# Nanobody design against an MmcQ/YjbR family protein

A tryptophan on a beta strand is the landmark of this site on an MmcQ/YjbR family DNA-binding protein from Lactobacillaceae. Around it lie hydrophobic strand residues, an acidic loop, and a helix mixing nonpolar and charged side chains. All structures and effects on binding here are computed, judged from a model's view of the interface rather than measured.

Target sequence: MIMNVPMNKLGLEGTQEVWIIDLKLNPELIGLLQQKRGYFPAYHMNKEHWSSVILNDETDFAELKNLIDDSYQITNS

Starting nanobody: QVQLQESGGGLVQPGGSLRLSCAASGRTFEVLAMGWFRQAPGKGREFVASILWYRDITDYTDSVKGRFTISRDNAKNTMYLQMNNLKPEDTATYYCARLDIEYRGGRNRLLDHWGQGTQVTVSS

Structure prediction before any mutation:
């Protein structure tokens, strides 16, 4: 799910809107990703099974596509 | 440089159907995702449906699941929203949005684009 949300809804400073993608992921992986820049506890979903990823010019799109694949496997299993 | 044009809105009776289209024109880049959003008078803009171009992954807000279907046609650069069993609460201006990736050698840019909106009115 893609969303456009104000930065303060992610616990960041400011009210500028940013694009995010919510991904259903393994909870262990979510814990690891939250140590990385641009990965947050899910804005709109269950935080134990979902992560919000900021989409911007700093996004590693190759890594993002791998996470999308992982999420797709989880939601279709 | 990408322009989005929504079409297919209109006035329908409850239980009716409409198909919205969002056609992209202009210089194209790699598409990351597209989506439909709606805004009713006096309310904020809300998410309706999205499609990730990579893997054709679709998502819907709960109130439209089982009634709305998002799809795409890559050859026509067009996204669709099939809306069935329409209800008065579906009345809104519907906007399409598109996220593209521009690869610029050593830097990537995320580009967002919005359409101007198409009106859907469901009234008895």

Numbering is sequential along each chain, with no antibody scheme. Replacements are always in the nanobody, and each variant is built on and compared with the best design so far.

## 1. D112->M

D112, in CDR3, packs against the target's tryptophan, W19, and hydrogen-bonds to it. Methionine is predicted to be severely damaging, leaving no reliable pose. The position probably suits a short polar side chain better than a long greasy one.

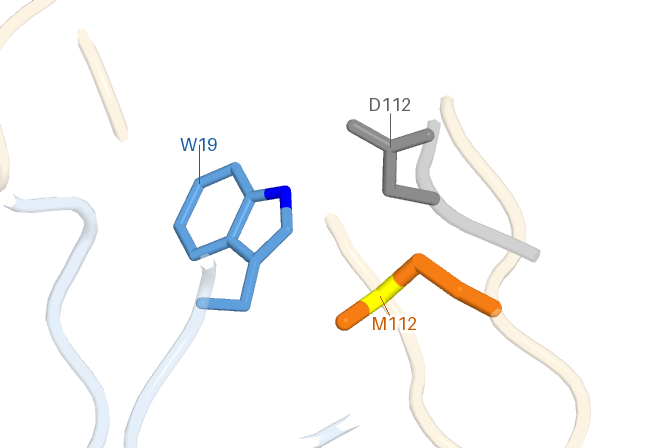
D112->M beside target W19, with the old side chain gray, the new one orange and target residues blue. Throughout, dashed lines are the polar contacts of just the one model drawn; the text counts only contacts that most of the models share.

## 2. M34->I

M34, in CDR1, only grazes target I2. The replacement is predicted to be tolerated, without gain. Isoleucine stays just as peripheral, which likely explains the indifference; elsewhere, binder L32 picks up target F61 and binder L52 releases target I68.

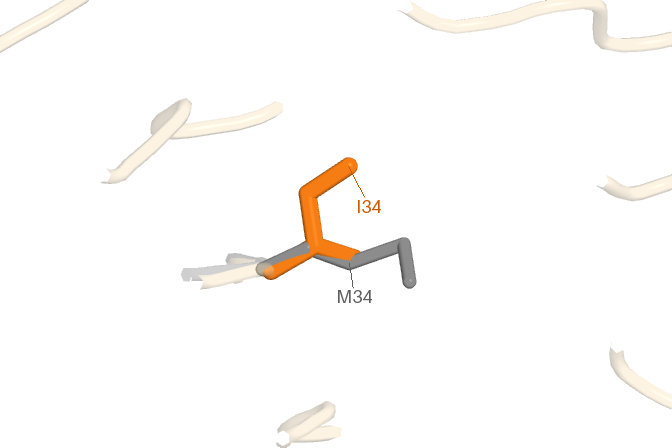
M34->I, with no target residue near enough to draw.

## 3. L99->A

L99, in CDR3, rests on target W19. The alanine variant underperforms in silico and cannot be placed with confidence. A methyl group presumably leaves too much of the indole ring uncovered.

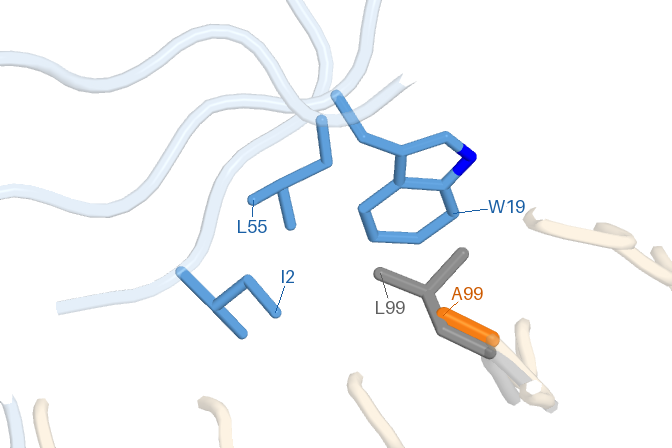
L99->A with target I2, W19 and L55.

## 4. L110->A

L110, in CDR3, contacts target L55, N56 and F61, while its backbone hydrogen-bonds to target D57. The variant comes out level in silico. Alanine retains only L55, and binder R55 settles against target I68 and Y72 amid other small shifts. Leucine's full bulk appears dispensable here.

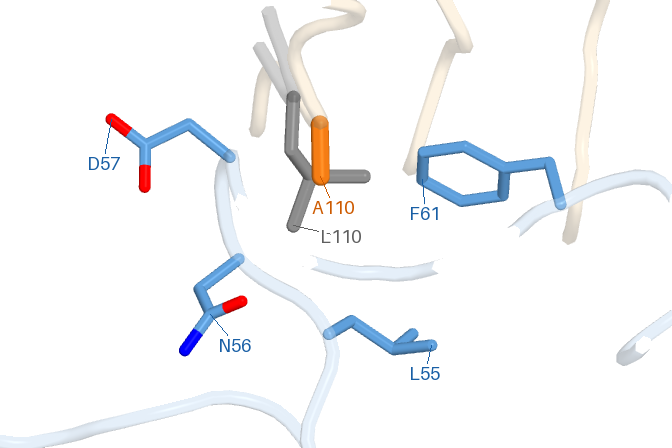
L110->A with target L55, N56, D57 and F61.

## 5. E30->S

E30, in CDR1, forms a salt bridge with K65 on the target helix. Serine is predicted to be tolerated, although it makes no lasting target contact. The bridge may contribute little, as is common when water competes for both charges.

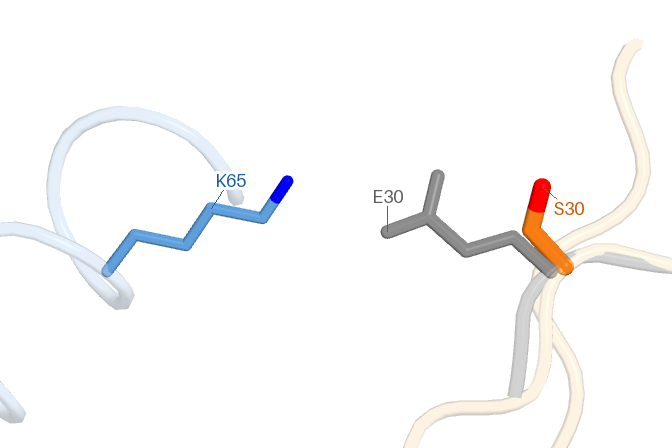
E30->S near target K65.

## 6. S50->L

S50, in CDR2, sits against target I2. Leucine is predicted to be damaging, and the model finds no dependable arrangement. Although isoleucine is a natural hydrophobic partner, there may be no room for a larger side chain.

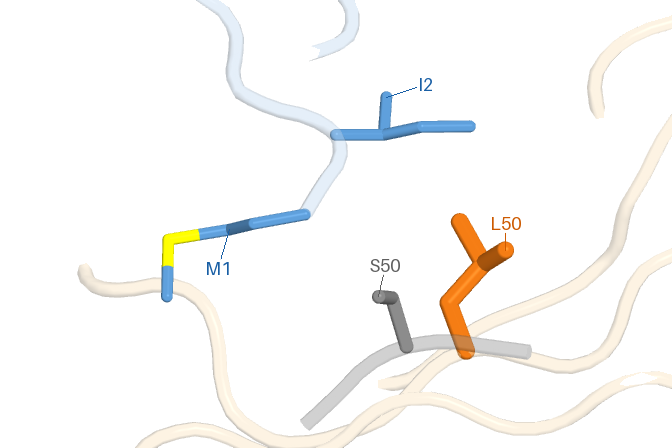
S50->L with target M1 and I2.

## 7. L32->I

L32, in CDR1, leans on L64 of the target helix. In silico, the isomer makes no appreciable difference. It contacts target F61 instead, while binder L110 leaves F61 and binder R109 leaves target D57. One hydrophobic arrangement seems to substitute for another.

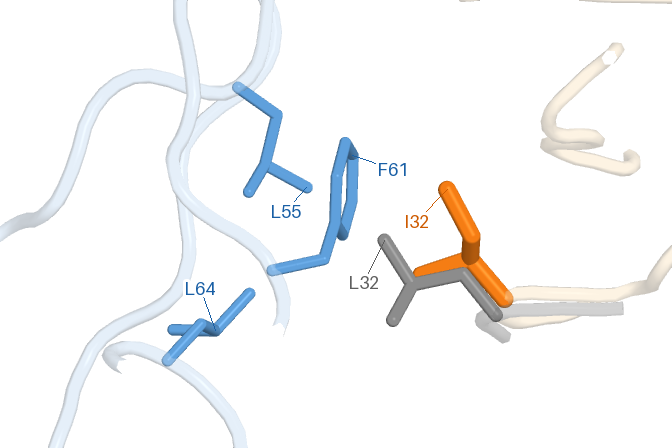
L32->I with target L55, F61 and L64.

## 8. L99->S

Here L99, which covers target W19, becomes small and polar. The variant underperforms in silico, again without a trustworthy pose. Alanine and serine together suggest that this position needs hydrophobic volume.

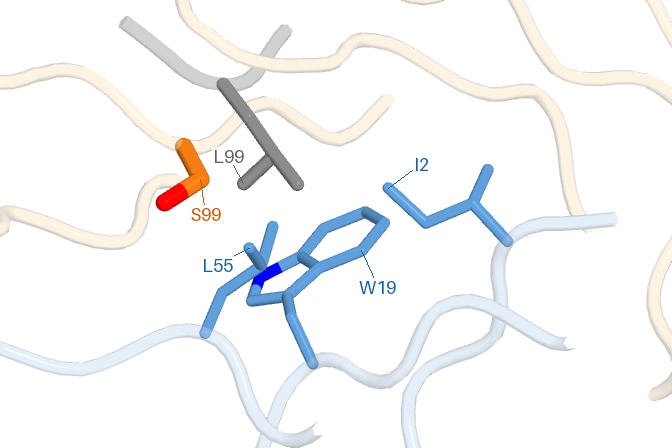
L99->S with target I2, W19 and L55.

## 9. L52->W

L52, in CDR2, spans target I21 on a strand and I68 on the helix. Tryptophan is predicted to be tolerated, with no advantage. It keeps both partners and reaches target I2, and binder F37 gains target M3, while binder R109 loses target D57. The extra surface fits but apparently buys nothing.

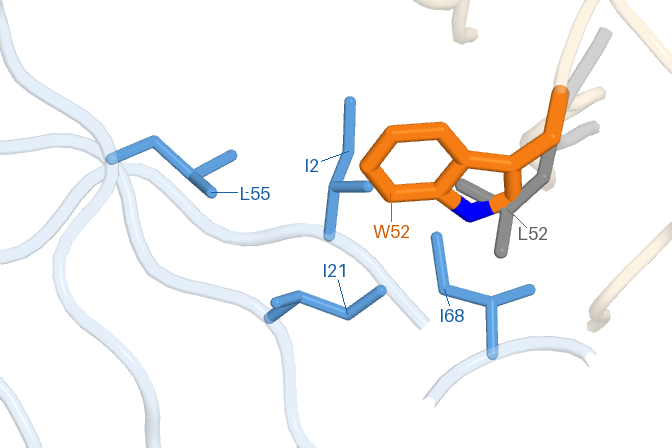
L52->W with target I2, I21, L55 and I68.

## 10. L99->W

The leucine on target W19 now gives way to a large aromatic. This variant holds even in silico. Tryptophan covers both W19 and target I2, but binder A33 and S50 lose I2 and binder A97 loses W19. It seems to supply the needed volume while taking over its neighbors' work.

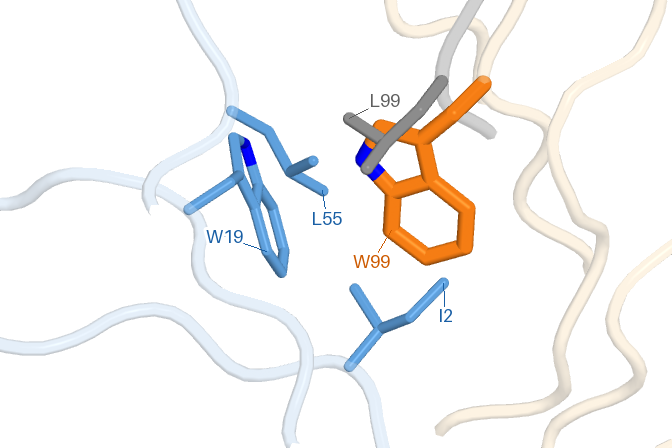
L99->W with target I2, W19 and L55.

## 11. N108->D and D112->S

Both positions are in CDR3: N108 lies against target F61, and D112 packs on and hydrogen-bonds to target W19. The pair outperforms the starting nanobody in silico and becomes the best design so far.

D108 stays on F61, and S112 stays on W19, without the hydrogen bond in this model. Binder R107 now reaches target D57, and binder R55 meets target Y72. Relocating a negative charge may help CDR3 settle, but neither replacement can be credited alone. Serine does fit the idea that position 112 prefers something small and polar.

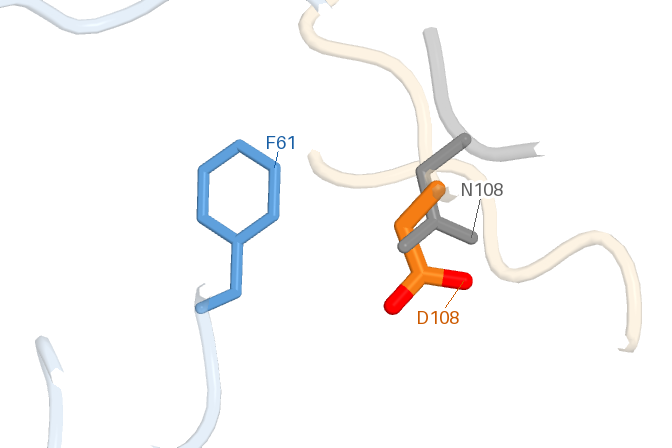
N108->D, one of the paired replacements, beside target F61.

## 12. L52->M and I101->W

L52 bridges target I21 and I68, and I101, in CDR3, touches target F61. Together the replacements are predicted to be damaging. Both new side chains keep those partners, but binder R107 loses target D57 and binder L110 loses F61. Tryptophan could be crowding CDR3, though methionine may equally be responsible.

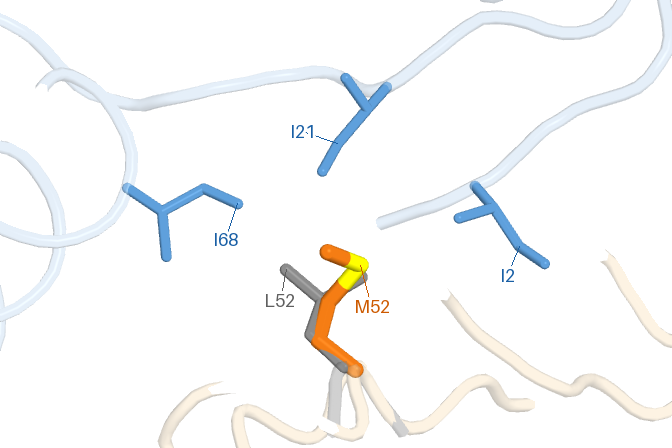
L52->M, one of the paired replacements, with target I2, I21 and I68.

## 13. L110->V

In the best design so far, L110 touches target W19, L55, N56 and F61, with its backbone bonded to target D57. Valine is predicted to be advantageous and is carried forward.

It keeps only the hydrophobic L55 and F61. Binder I57 gains target I68, while binder L32 loses target L64. A compact branched side chain may fit more comfortably than leucine while filling space that alanine leaves open, though alanine was tried before the changes at 108 and 112.

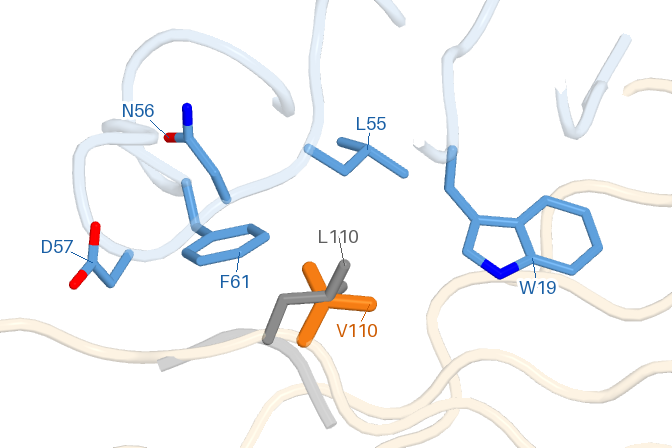
L110->V with target W19, L55, N56, D57 and F61.

## 14. L99->I

L99 now lies against both target I2 and W19. Isoleucine is predicted to be tolerated but no better, so leucine stays. The new side chain keeps both partners and adds target L55. With tryptophan also accepted, sufficient hydrophobic bulk seems to matter more than exact shape.

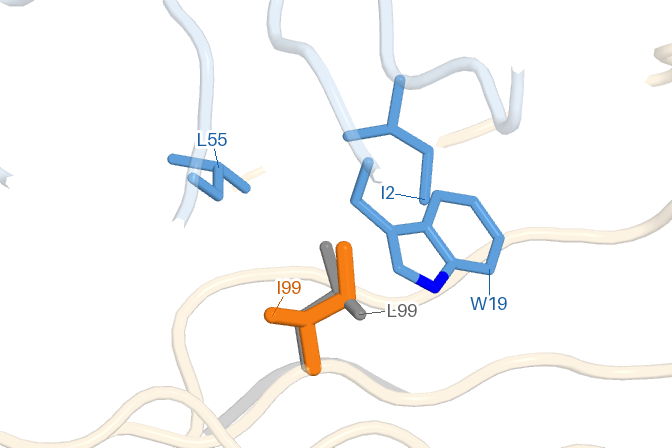
L99->I with target I2, W19 and L55.

## 15. E30->G and A33->N

In CDR1, E30 pairs with target K65 and A33 nestles against target I2. The variant underperforms badly in silico, with no credible pose. Serine was accepted at 30, so the lost salt bridge is an unlikely explanation by itself. Asparagine may be too large and polar beside I2, or glycine may loosen the loop; this variant cannot separate the two.

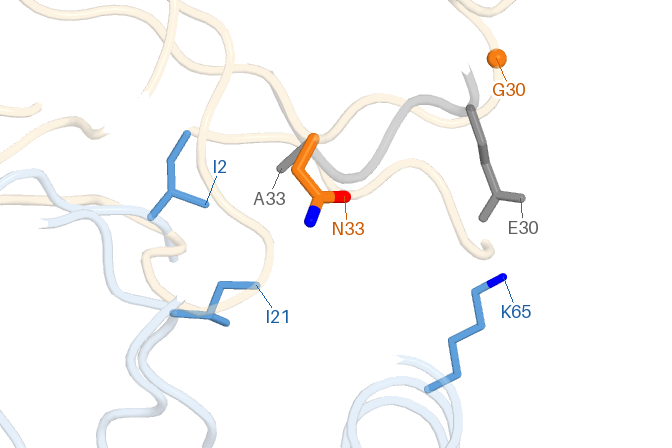
E30->G and A33->N laid onto the earlier design's pose, with target I2, I21 and K65.

## 16. L52->M

Methionine alone now replaces the leucine between target I21 and I68. It underperforms in silico. Both partners remain, so the contacts do not explain the loss. The result does suggest that methionine contributed when it was paired with I101->W.

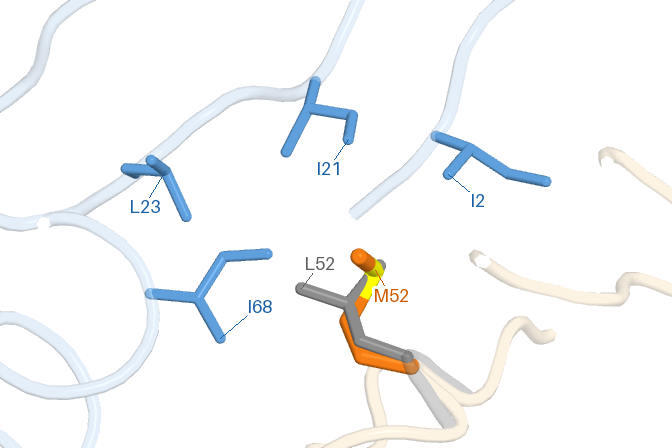
L52->M with target I2, I21, L23 and I68.

## 17. Y54->R

Y54, in CDR2, lies along target K65, I68 and D69, hydrogen-bonding to D69. The arginine variant outperforms its parent in silico and becomes the best design so far.

R54 still packs against K65 and I68, but forms a salt bridge with D69 and a hydrogen bond to the K65 backbone. Binder L32 regains target L64, while binder R55 leaves I68. Arginine probably suits this mixed surface because its aliphatic stem preserves the packing while its charged tip complements the aspartate.

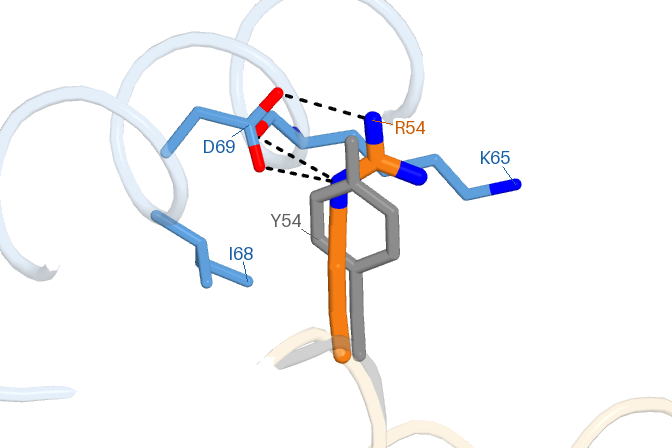
Y54->R with target K65, I68 and D69.

## 18. L52->F

L52 still spans target I21 and I68. Phenylalanine is predicted to be strongly damaging. It holds I68 but trades I21 for target I2. Binder L32 shifts from target I21, L55 and L64 onto F61, and binder W53 meets target K65. This repacking may be the cost, but size alone cannot explain it, since the larger tryptophan was tolerated in an earlier background.

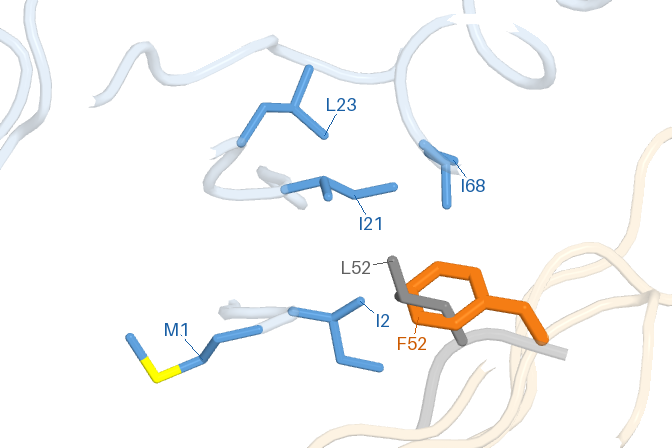
L52->F with target M1, I2, I21, L23 and I68.

## The resulting design

The overall best is variant 17, carrying Y54->R, N108->D, L110->V and D112->S. It outperforms the start in silico by a wide margin, and its interface is confidently predicted. In this model S112 does hydrogen-bond to target W19, binder Y103 hydrogen-bonds to target K65, and binder R107 forms a salt bridge with target E58.

Final nanobody: QVQLQESGGGLVQPGGSLRLSCAASGRTFEVLAMGWFRQAPGKGREFVASILWRRDITDYTDSVKGRFTISRDNAKNTMYLQMNNLKPEDTATYYCARLDIEYRGGRDRVLSHWGQGTQVTVSS

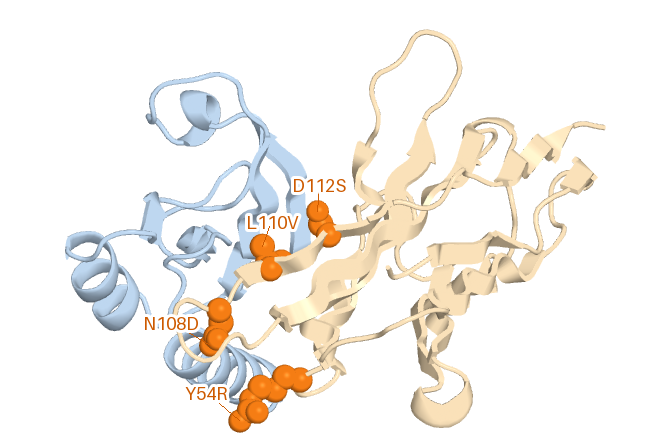
The whole final complex, with the target pale blue, the binder pale orange and side chains that differ from the start as orange spheres.

## What this target wants

The predictions favor a well-fitted hydrophobic center with polar partners at its edge. Target W19 is surrounded by binder F37, A97, L99, S112 and W114. Position 99 needs a substantial hydrophobe, whether leucine, isoleucine or tryptophan, while 112 appears to want a short polar side chain.

Against target L55 and F61, compact valine is favored at binder 110. Between target I21 and I68, leucine is the safest choice at 52, matched only by tryptophan. On the helix, the predictions favor arginine at 54, joining binder R55 on target D69, whereas the salt bridge from binder E30 looks optional.

They argue against alanine or serine at 99, methionine at 112, methionine or phenylalanine at 52, and the pairing of glycine at 30 with asparagine at 33. Beside target I2, position 50 is best kept small, since even a chemically well-matched leucine is predicted to be damaging there.